Side-chain recognition between a nanobody and a phage head-to-tail stopper

The target is the head-to-tail stopper from unclassified Caudoviricetes: MADDFTEAFEEWLTATVTVRTFLGPGPKGPRFTDPVSVGPTEDHPGVMVKDGNRLVRGSDTEERMSDASLVMPLVHAAHFEPESEVTLPDGRVRVVVSRSSDRVGLPLAHCRVVLS

The starting nanobody, numbered sequentially along its chain, is: DVQLVESGGGLVQPGGSLRLSCAASGRTFSIDLTGWFRQAPGKEREFVVAIFSDGLTIDAVSLEGRFTISRDNAKNTVYLQINSLRPEDTAVYYCASATEAWLRSRSITEGMDYWGQGTLVTVSS

Modelled complex:
């Protein structure tokens, strides 16, 4: 059975993010929903935040974390339209670049959201 | 059949980093995931991290994200980057891979179809 992988995967799905879902362009600029918290509920685990890059060292010695992504159950995916604004648990605000789903209908079905 | 060969083990100091490699050869097209496991002396083999054919990675939560898996498909090689090494990370590290048959397995370890021979990582106290 794939239950052990599902348990390990879901143990990482503990984060809550805040999302303003992009609704399209408008006369006063981009339109968004009101902020919505997306995270663990009684019925579904929350979101995993992946910080995908090492810190980058330059002449200023600053280490940069530039590429973040989210992994989540499919039930949360509708919030994350490209161009939506996501506030991470540490307060950083990022923009959805892309959203993709995999293993739909199988164990480990998930949505991956790339942020910039 | 698939053959897996680990390399990169050795002696390191606490706080250091190490990159292990797992080179695969043979009929690799059927592989759905590749993972790293470890076995410390006197302990059972434990799951560390896996990467799936679709790019999903799953880590053991107890390892606090210090272990990063990556893949180079052109070389049929999977890597394990281990950072902030601690003496308790001392173990033989095994690469393993599985076909989609893992979906019917009772546990992660039982689901692996192919195993390497292991590479020893020793973190000096």
């Amino acid at each position: 059975m794939a239950d052990d992988f599902t348990e390990a995967f879901e143990e990482w799905l503990t984060a809550t993010v805040t999302v303003r879902t992009f609704l399209g362009p408008g006369p006063k600029g981009p339109r968004f929903t009101d902020p919505v918290s997306v995270g663990p509920t009684e019925d579904h685990p929350g979101v995993m935040v992946k910080d995908g890059n090492r810190l980058v060292r330059g002449s200023d010695t600053e280490e940069r974390m530039s590429d973040a992504s989210l992994v989540m159950p499919l039930v949360h995916a509708a919030h994350f339209e490209p161009e939506s604004e996501v506030t991470l648990p540490d307060g950083r605000v990022r923009v959805v670049v892309s959203r993709s789903s995999d293993r739909v209908g199988l164990p480990l079905a998930h949505c991956r959201v790339v942020l910039s | 059949d698939v053959q897996l060969v680990e390399s990169g083990g050795g002696l390191v100091q606490p706080g250091g980093s190490l990159r292990l490699s797992c080179a695969a050869s043979g009929r690799t097209f059927s592989i759905d995931l590749t993972g790293w496991f470890r076995q410390a002396p006197g302990k059972e083999r434990e799951f560390v991290v896996a990467i799936f054919s679709d790019g999903l990675t799953i880590d053991a939560v107890s390892l606090e994200g210090r272990f990063t898996i990556s893949r180079d498909n052109a070389k049929n090689t999977v890597y394990l980057q281990i950072n902030s090494l601690r003496p308790e990370d001392t173990a033989v590290y095994y690469c393993a891979s599985a076909t989609e048959a893992w979906l019917r397995s009772r546990s992660i370890t039982e689901g692996m179809d192919y195993w390497g021979q292991g590479t020893l990582v020793t973190v000096s106290s």

All structures and effects described here are computed, and none comes from a binding experiment.

The first trial makes D54Y + I108F in the binder. D54, in CDR2, forms a salt bridge with target R103 while lying close to the like-charged D102, and I108, in CDR3, rests against target D4 and F5. Predicted affinity falls sharply, and the starting design stays. The variant cannot be placed reliably on the target. Lost charge pairing or crowding by either aromatic ring could be responsible.

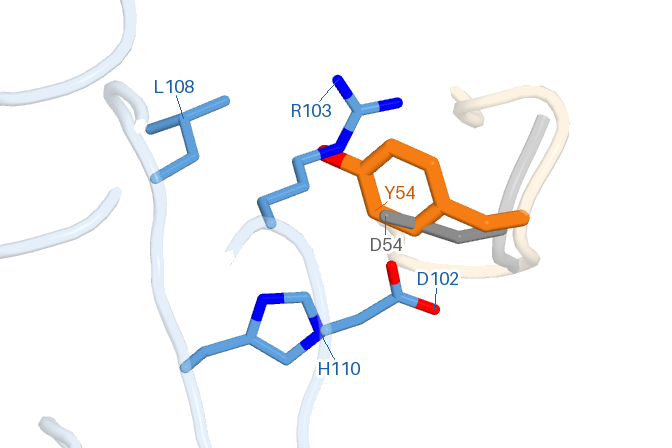
D54Y is shown on the earlier design's pose near target D102, R103, L108 and H110, with the old side chain gray, the new one orange and target residues blue. Here and below, any dashes link polar atoms that lie close in one sampled model; the text counts only contacts that most of the models share.

The second trial combines D59Y + L103Q + S107Y. Binder D59, in CDR2, lies against target W12 and makes a backbone hydrogen bond to it; in CDR3, L103 meets target P107 and S107 grazes target D4. The variant is a better predicted binder and becomes the best design so far. Y59 and Q103 preserve the old contacts, while Y107 settles against D4. Binder S53 gains a hydrogen bond to target R103, and binder R106 reaches target M1 and D3. The broader contact may help, but no single replacement can be credited.

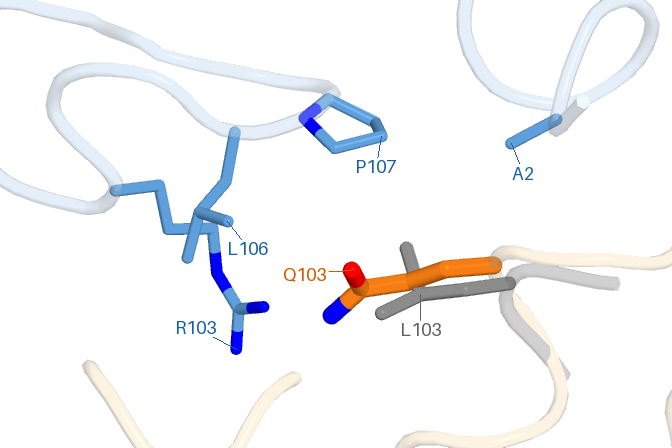
L103Q is shown with target A2, R103, L106 and P107.

The third trial, Y59P, replaces the tyrosine lying against target W12. Predicted affinity rises, and the proline is carried forward. It keeps both the contact and the backbone hydrogen bond with W12. In CDR3, Y107 and I108 now engage target D3, while R106 releases M1 and D3, and W102 leaves target A2. Proline may stiffen the backbone in a useful shape while offering the indole a compact nonpolar surface.

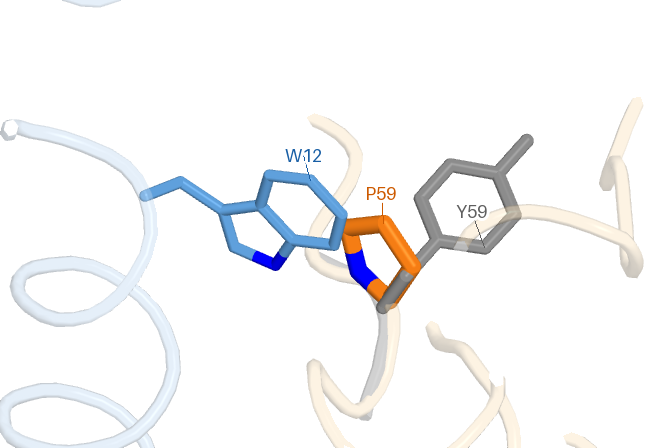
Y59P is shown beside target W12.

The fourth trial makes S105T + Y107S in CDR3, where S105 has no steady partner and Y107 touches target D3. The pair is predicted to diminish binding greatly and is dropped. T105 only brushes target M1 and A2, and S107 scarcely reaches D4. Binder I108 loses its hold on D3, and S53 its bond to target R103. Removing the tyrosine plausibly unsettles the loop, although its effect is not isolated.

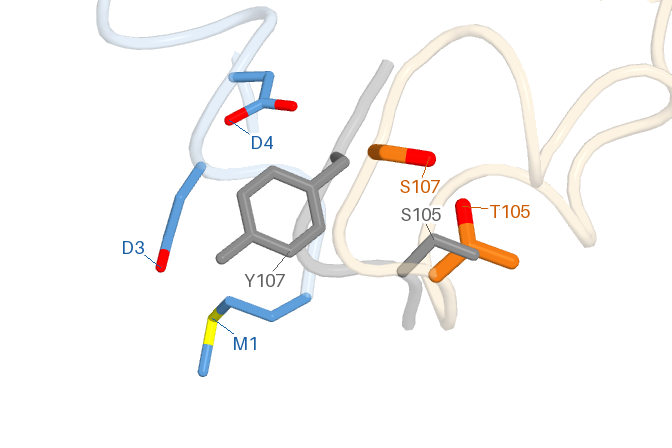
Y107S and S105T are shown with target M1, D3 and D4.

In the fifth trial, D54G + W102Y changes the binder aspartate paired with target R103 and the CDR3 tryptophan that covers target F5 and L108. The result is a much poorer predicted binder and is set aside. Y102 touches target F5, P107 and L108 and hydrogen-bonds to the F5 backbone, but G54 cannot form a salt bridge. Binder S53 also loses target R103, and binder Q103 leaves P107. The new hydrogen bond seemingly cannot offset these losses.

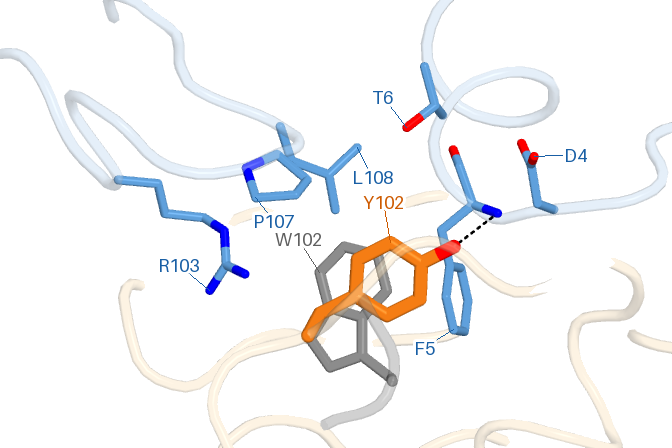
W102Y is shown near target F5, R103, P107 and L108, with the old binder laid onto the new pose.

The sixth trial is A50L + S105T. Binder A50, in CDR2, touches target F5, and S105 still has no steady partner. Together they are predicted to boost binding, giving a new best design so far. L50 meets F5, while binder F47 moves from F5 to target A8 and binder F52 also leaves F5. T105 and R106 form backbone-to-backbone hydrogen bonds with target A2 and D4, respectively. Leucine probably fills the space beside the phenyl ring better, though the new backbone pairing may contribute too.

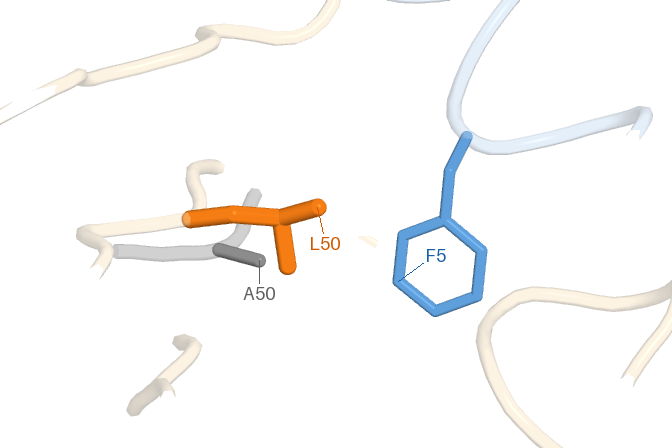
A50L is shown beside target F5.

The seventh trial, I58M, alters a CDR2 residue seated against A8 and F9 in the target's N-terminal helix. Predicted affinity falls steeply, so isoleucine stays. Methionine touches the same residues, and binder R106 even gains a salt bridge with target D4, but binder S53 loses target R103 and binder L56 loses target L108. The longer, unbranched chain may fit less snugly and disturb its CDR2 neighbors.

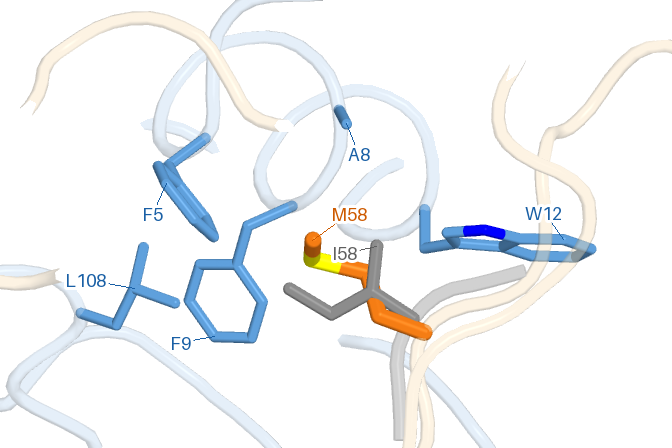
I58M is shown with target F5, A8, F9, W12 and L108.

The eighth trial makes P59I + R104W. Binder P59 rests on target W12, and R104, in CDR3, barely reaches target M1. This variant is a far poorer predicted binder and is not kept. I59 retains the W12 contacts, whereas W104 finds no steady partner, and the S53 bond to target R103 disappears. Losing proline's rigidity or exposing a large hydrophobic ring could each be costly.

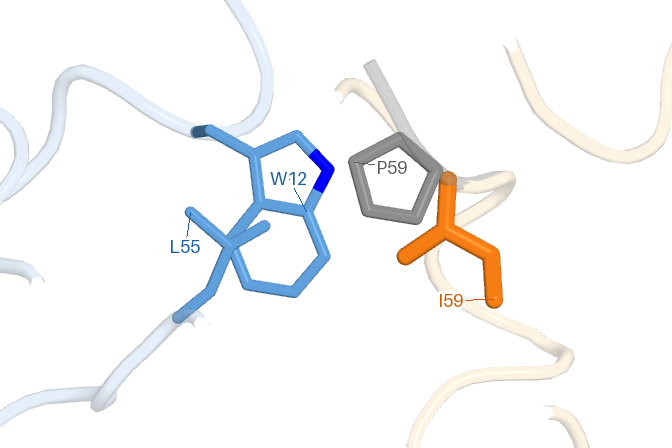
P59I is shown with target W12 and L55.

The ninth trial, I108L, swaps the binder isoleucine touching target D4 and F5 for its isomer. The replacement is predicted to diminish binding and is dropped. The leucine keeps both contacts and adds target D3, including a backbone hydrogen bond, while binder R106 loses its backbone bond to D4. Altered branching may shift the loop, but the contacts alone do not explain the decline.

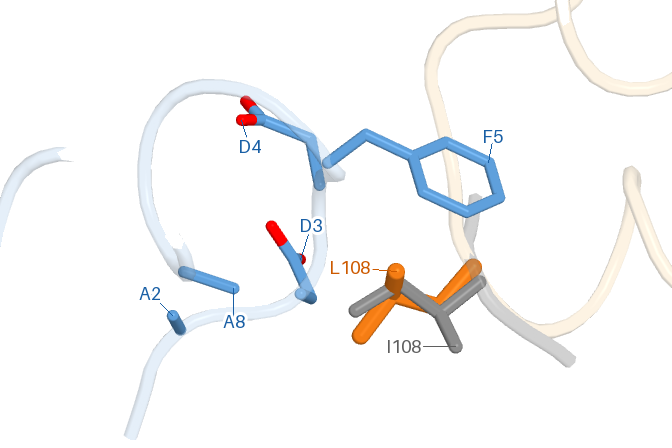
I108L is shown with target A2, D3, D4, F5 and A8.

In the tenth trial, D54Q neutralizes the binder aspartate that sits by target D102 and pairs with target R103. Predicted affinity falls, and aspartate is retained. Glutamine touches both residues but makes no salt bridge. Binder D32, F52 and S53 all lose their hold on the arginine, although binder W102 and Q103 now reach it. The negative charge appears to organize this network, which seems worth more than relief from repulsion by D102.

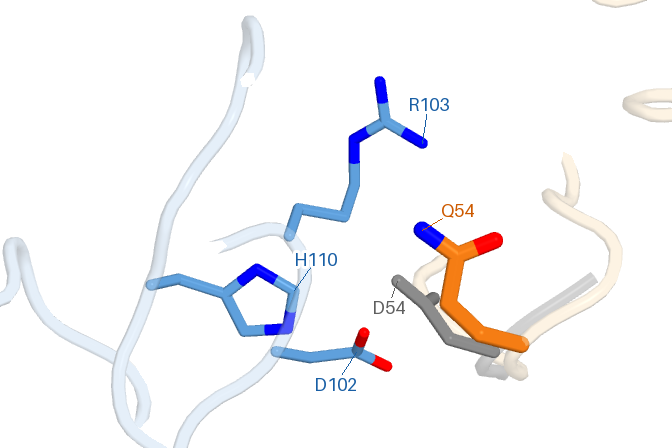
D54Q is shown with target D102, R103 and H110.

The eleventh trial, L50S, replaces the binder leucine lying against target F5. Predicted affinity drops sharply, and leucine stays. Serine hardly reaches the ring, binder F47 loses target A8, and the CDR3 backbone bonds rearrange. A small polar side chain probably leaves F5 poorly enclosed, which supports a role for leucine in the sixth trial's gain.

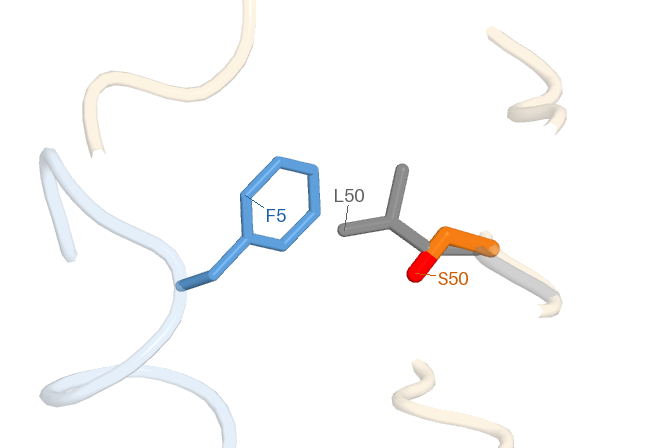
L50S is shown beside target F5.

The twelfth trial, I58Y, returns to the binder position facing target A8 and F9. The variant is a much poorer predicted binder and is discarded. No dependable bound arrangement emerges. Taken with the methionine result, this suggests a closely fitted site that suits a compact, branched side chain.

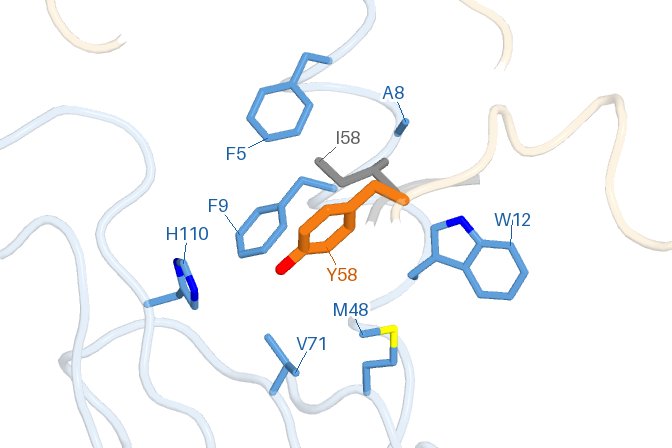
I58Y is shown with target F5, A8, F9, W12, M48, V71 and H110.

The thirteenth trial combines P59V + W102G. Binder P59 contacts target W12, while binder W102 now spans target A2, F5, P107 and L108. The pair is predicted to diminish binding severely and is not adopted. Valine preserves the W12 contacts, but glycine has no steady partner and the binder shifts on the target. Losing the indole that bridges the helix and the P107 loop is the likelier cause, though valine may share in it.

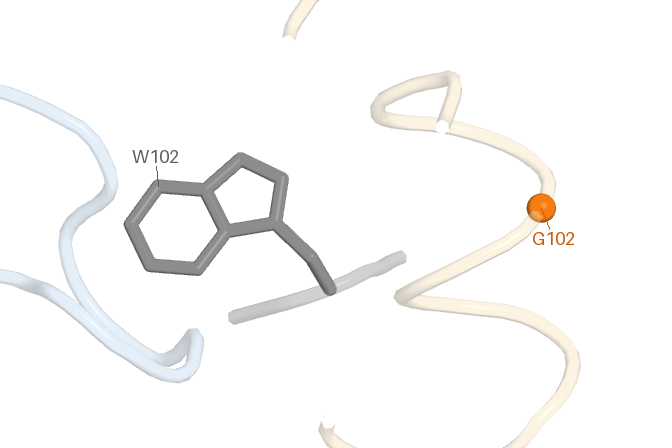
W102G is shown with the old binder laid onto the new pose and no target residue close enough to be drawn.

The fourteenth trial makes D32I + P59L. Binder D32, in CDR1, forms another salt bridge with target R103, and P59 lies against target W12. Predicted affinity falls a long way, and neither replacement is kept. The complex cannot be modelled with confidence. Isoleucine cannot pair with the arginine's charge, a plausible cause that cannot be separated from the loss of proline.

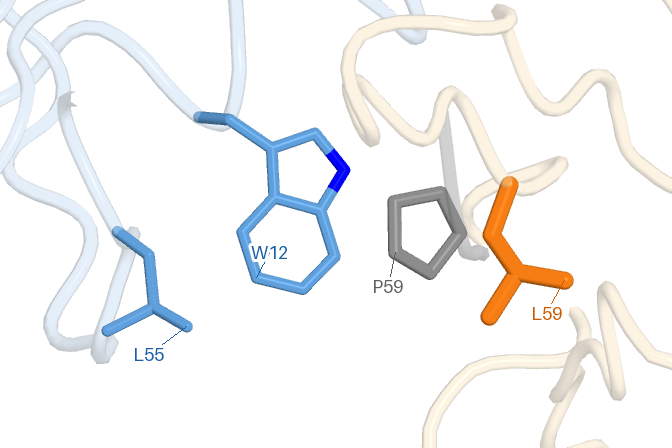
P59L is shown with target W12 and L55.

The fifteenth trial is D54G + W102Y + Q103F. Binder D54 pairs with target R103, binder W102 covers the patch around target F5 and L108, and binder Q103 touches target P107. The variant is a far poorer predicted binder and is dropped. F103 takes over contact with target F5, P107 and L108, leaving Y102 without a steady partner. Binder E100 gains a salt bridge to target R103, but those from positions 32 and 54 are gone, as is the S53 hydrogen bond. The substitute contacts apparently do not make up for the original ones.

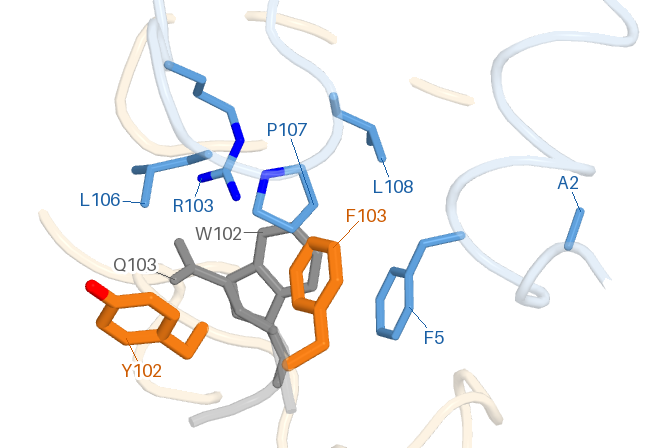
Q103F and W102Y are shown with target A2, F5, R103, L106, P107 and L108.

The best design overall comes from the sixth trial and carries A50L + D59P + L103Q + S105T + S107Y. It is a far better predicted binder than the start, and its interface is modelled with confidence.

Its sequence is: DVQLVESGGGLVQPGGSLRLSCAASGRTFSIDLTGWFRQAPGKEREFVVLIFSDGLTIPAVSLEGRFTISRDNAKNTVYLQINSLRPEDTAVYYCASATEAWQRTRYITEGMDYWGQGTLVTVSS

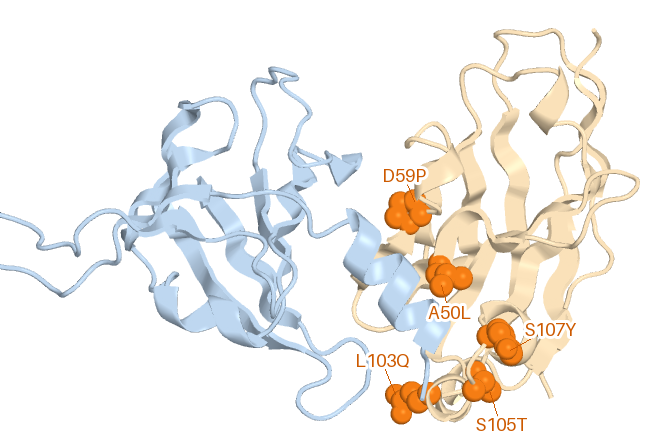
The whole final complex is shown with the target pale blue, the binder pale orange and the side chains that differ from the start as orange spheres.

The predictions favor a closely fitted nonpolar surface along the target's N-terminal helix. Binder L50, I108 and M112 surround target F5, I58 meets A8 and F9, and P59 and V61 lie against W12. Single replacements support leucine over serine at 50, proline over tyrosine at 59, and isoleucine at 58 and 108. The large ring of binder W102 links this patch to target P107 and L108, although it is only ever changed alongside other residues.

The predictions also favor negative charge around target R103, supplied by binder D32 and D54 and supported by a hydrogen bond from S53, along with backbone pairing between CDR3 and the target's first residues. They argue against neutralizing D54, putting a small polar residue at 50, placing longer or aromatic side chains at 58, and, less certainly, shrinking W102 or Y107. Extra contacts alone do not raise predicted affinity, and they often come with a loosened hold on target R103.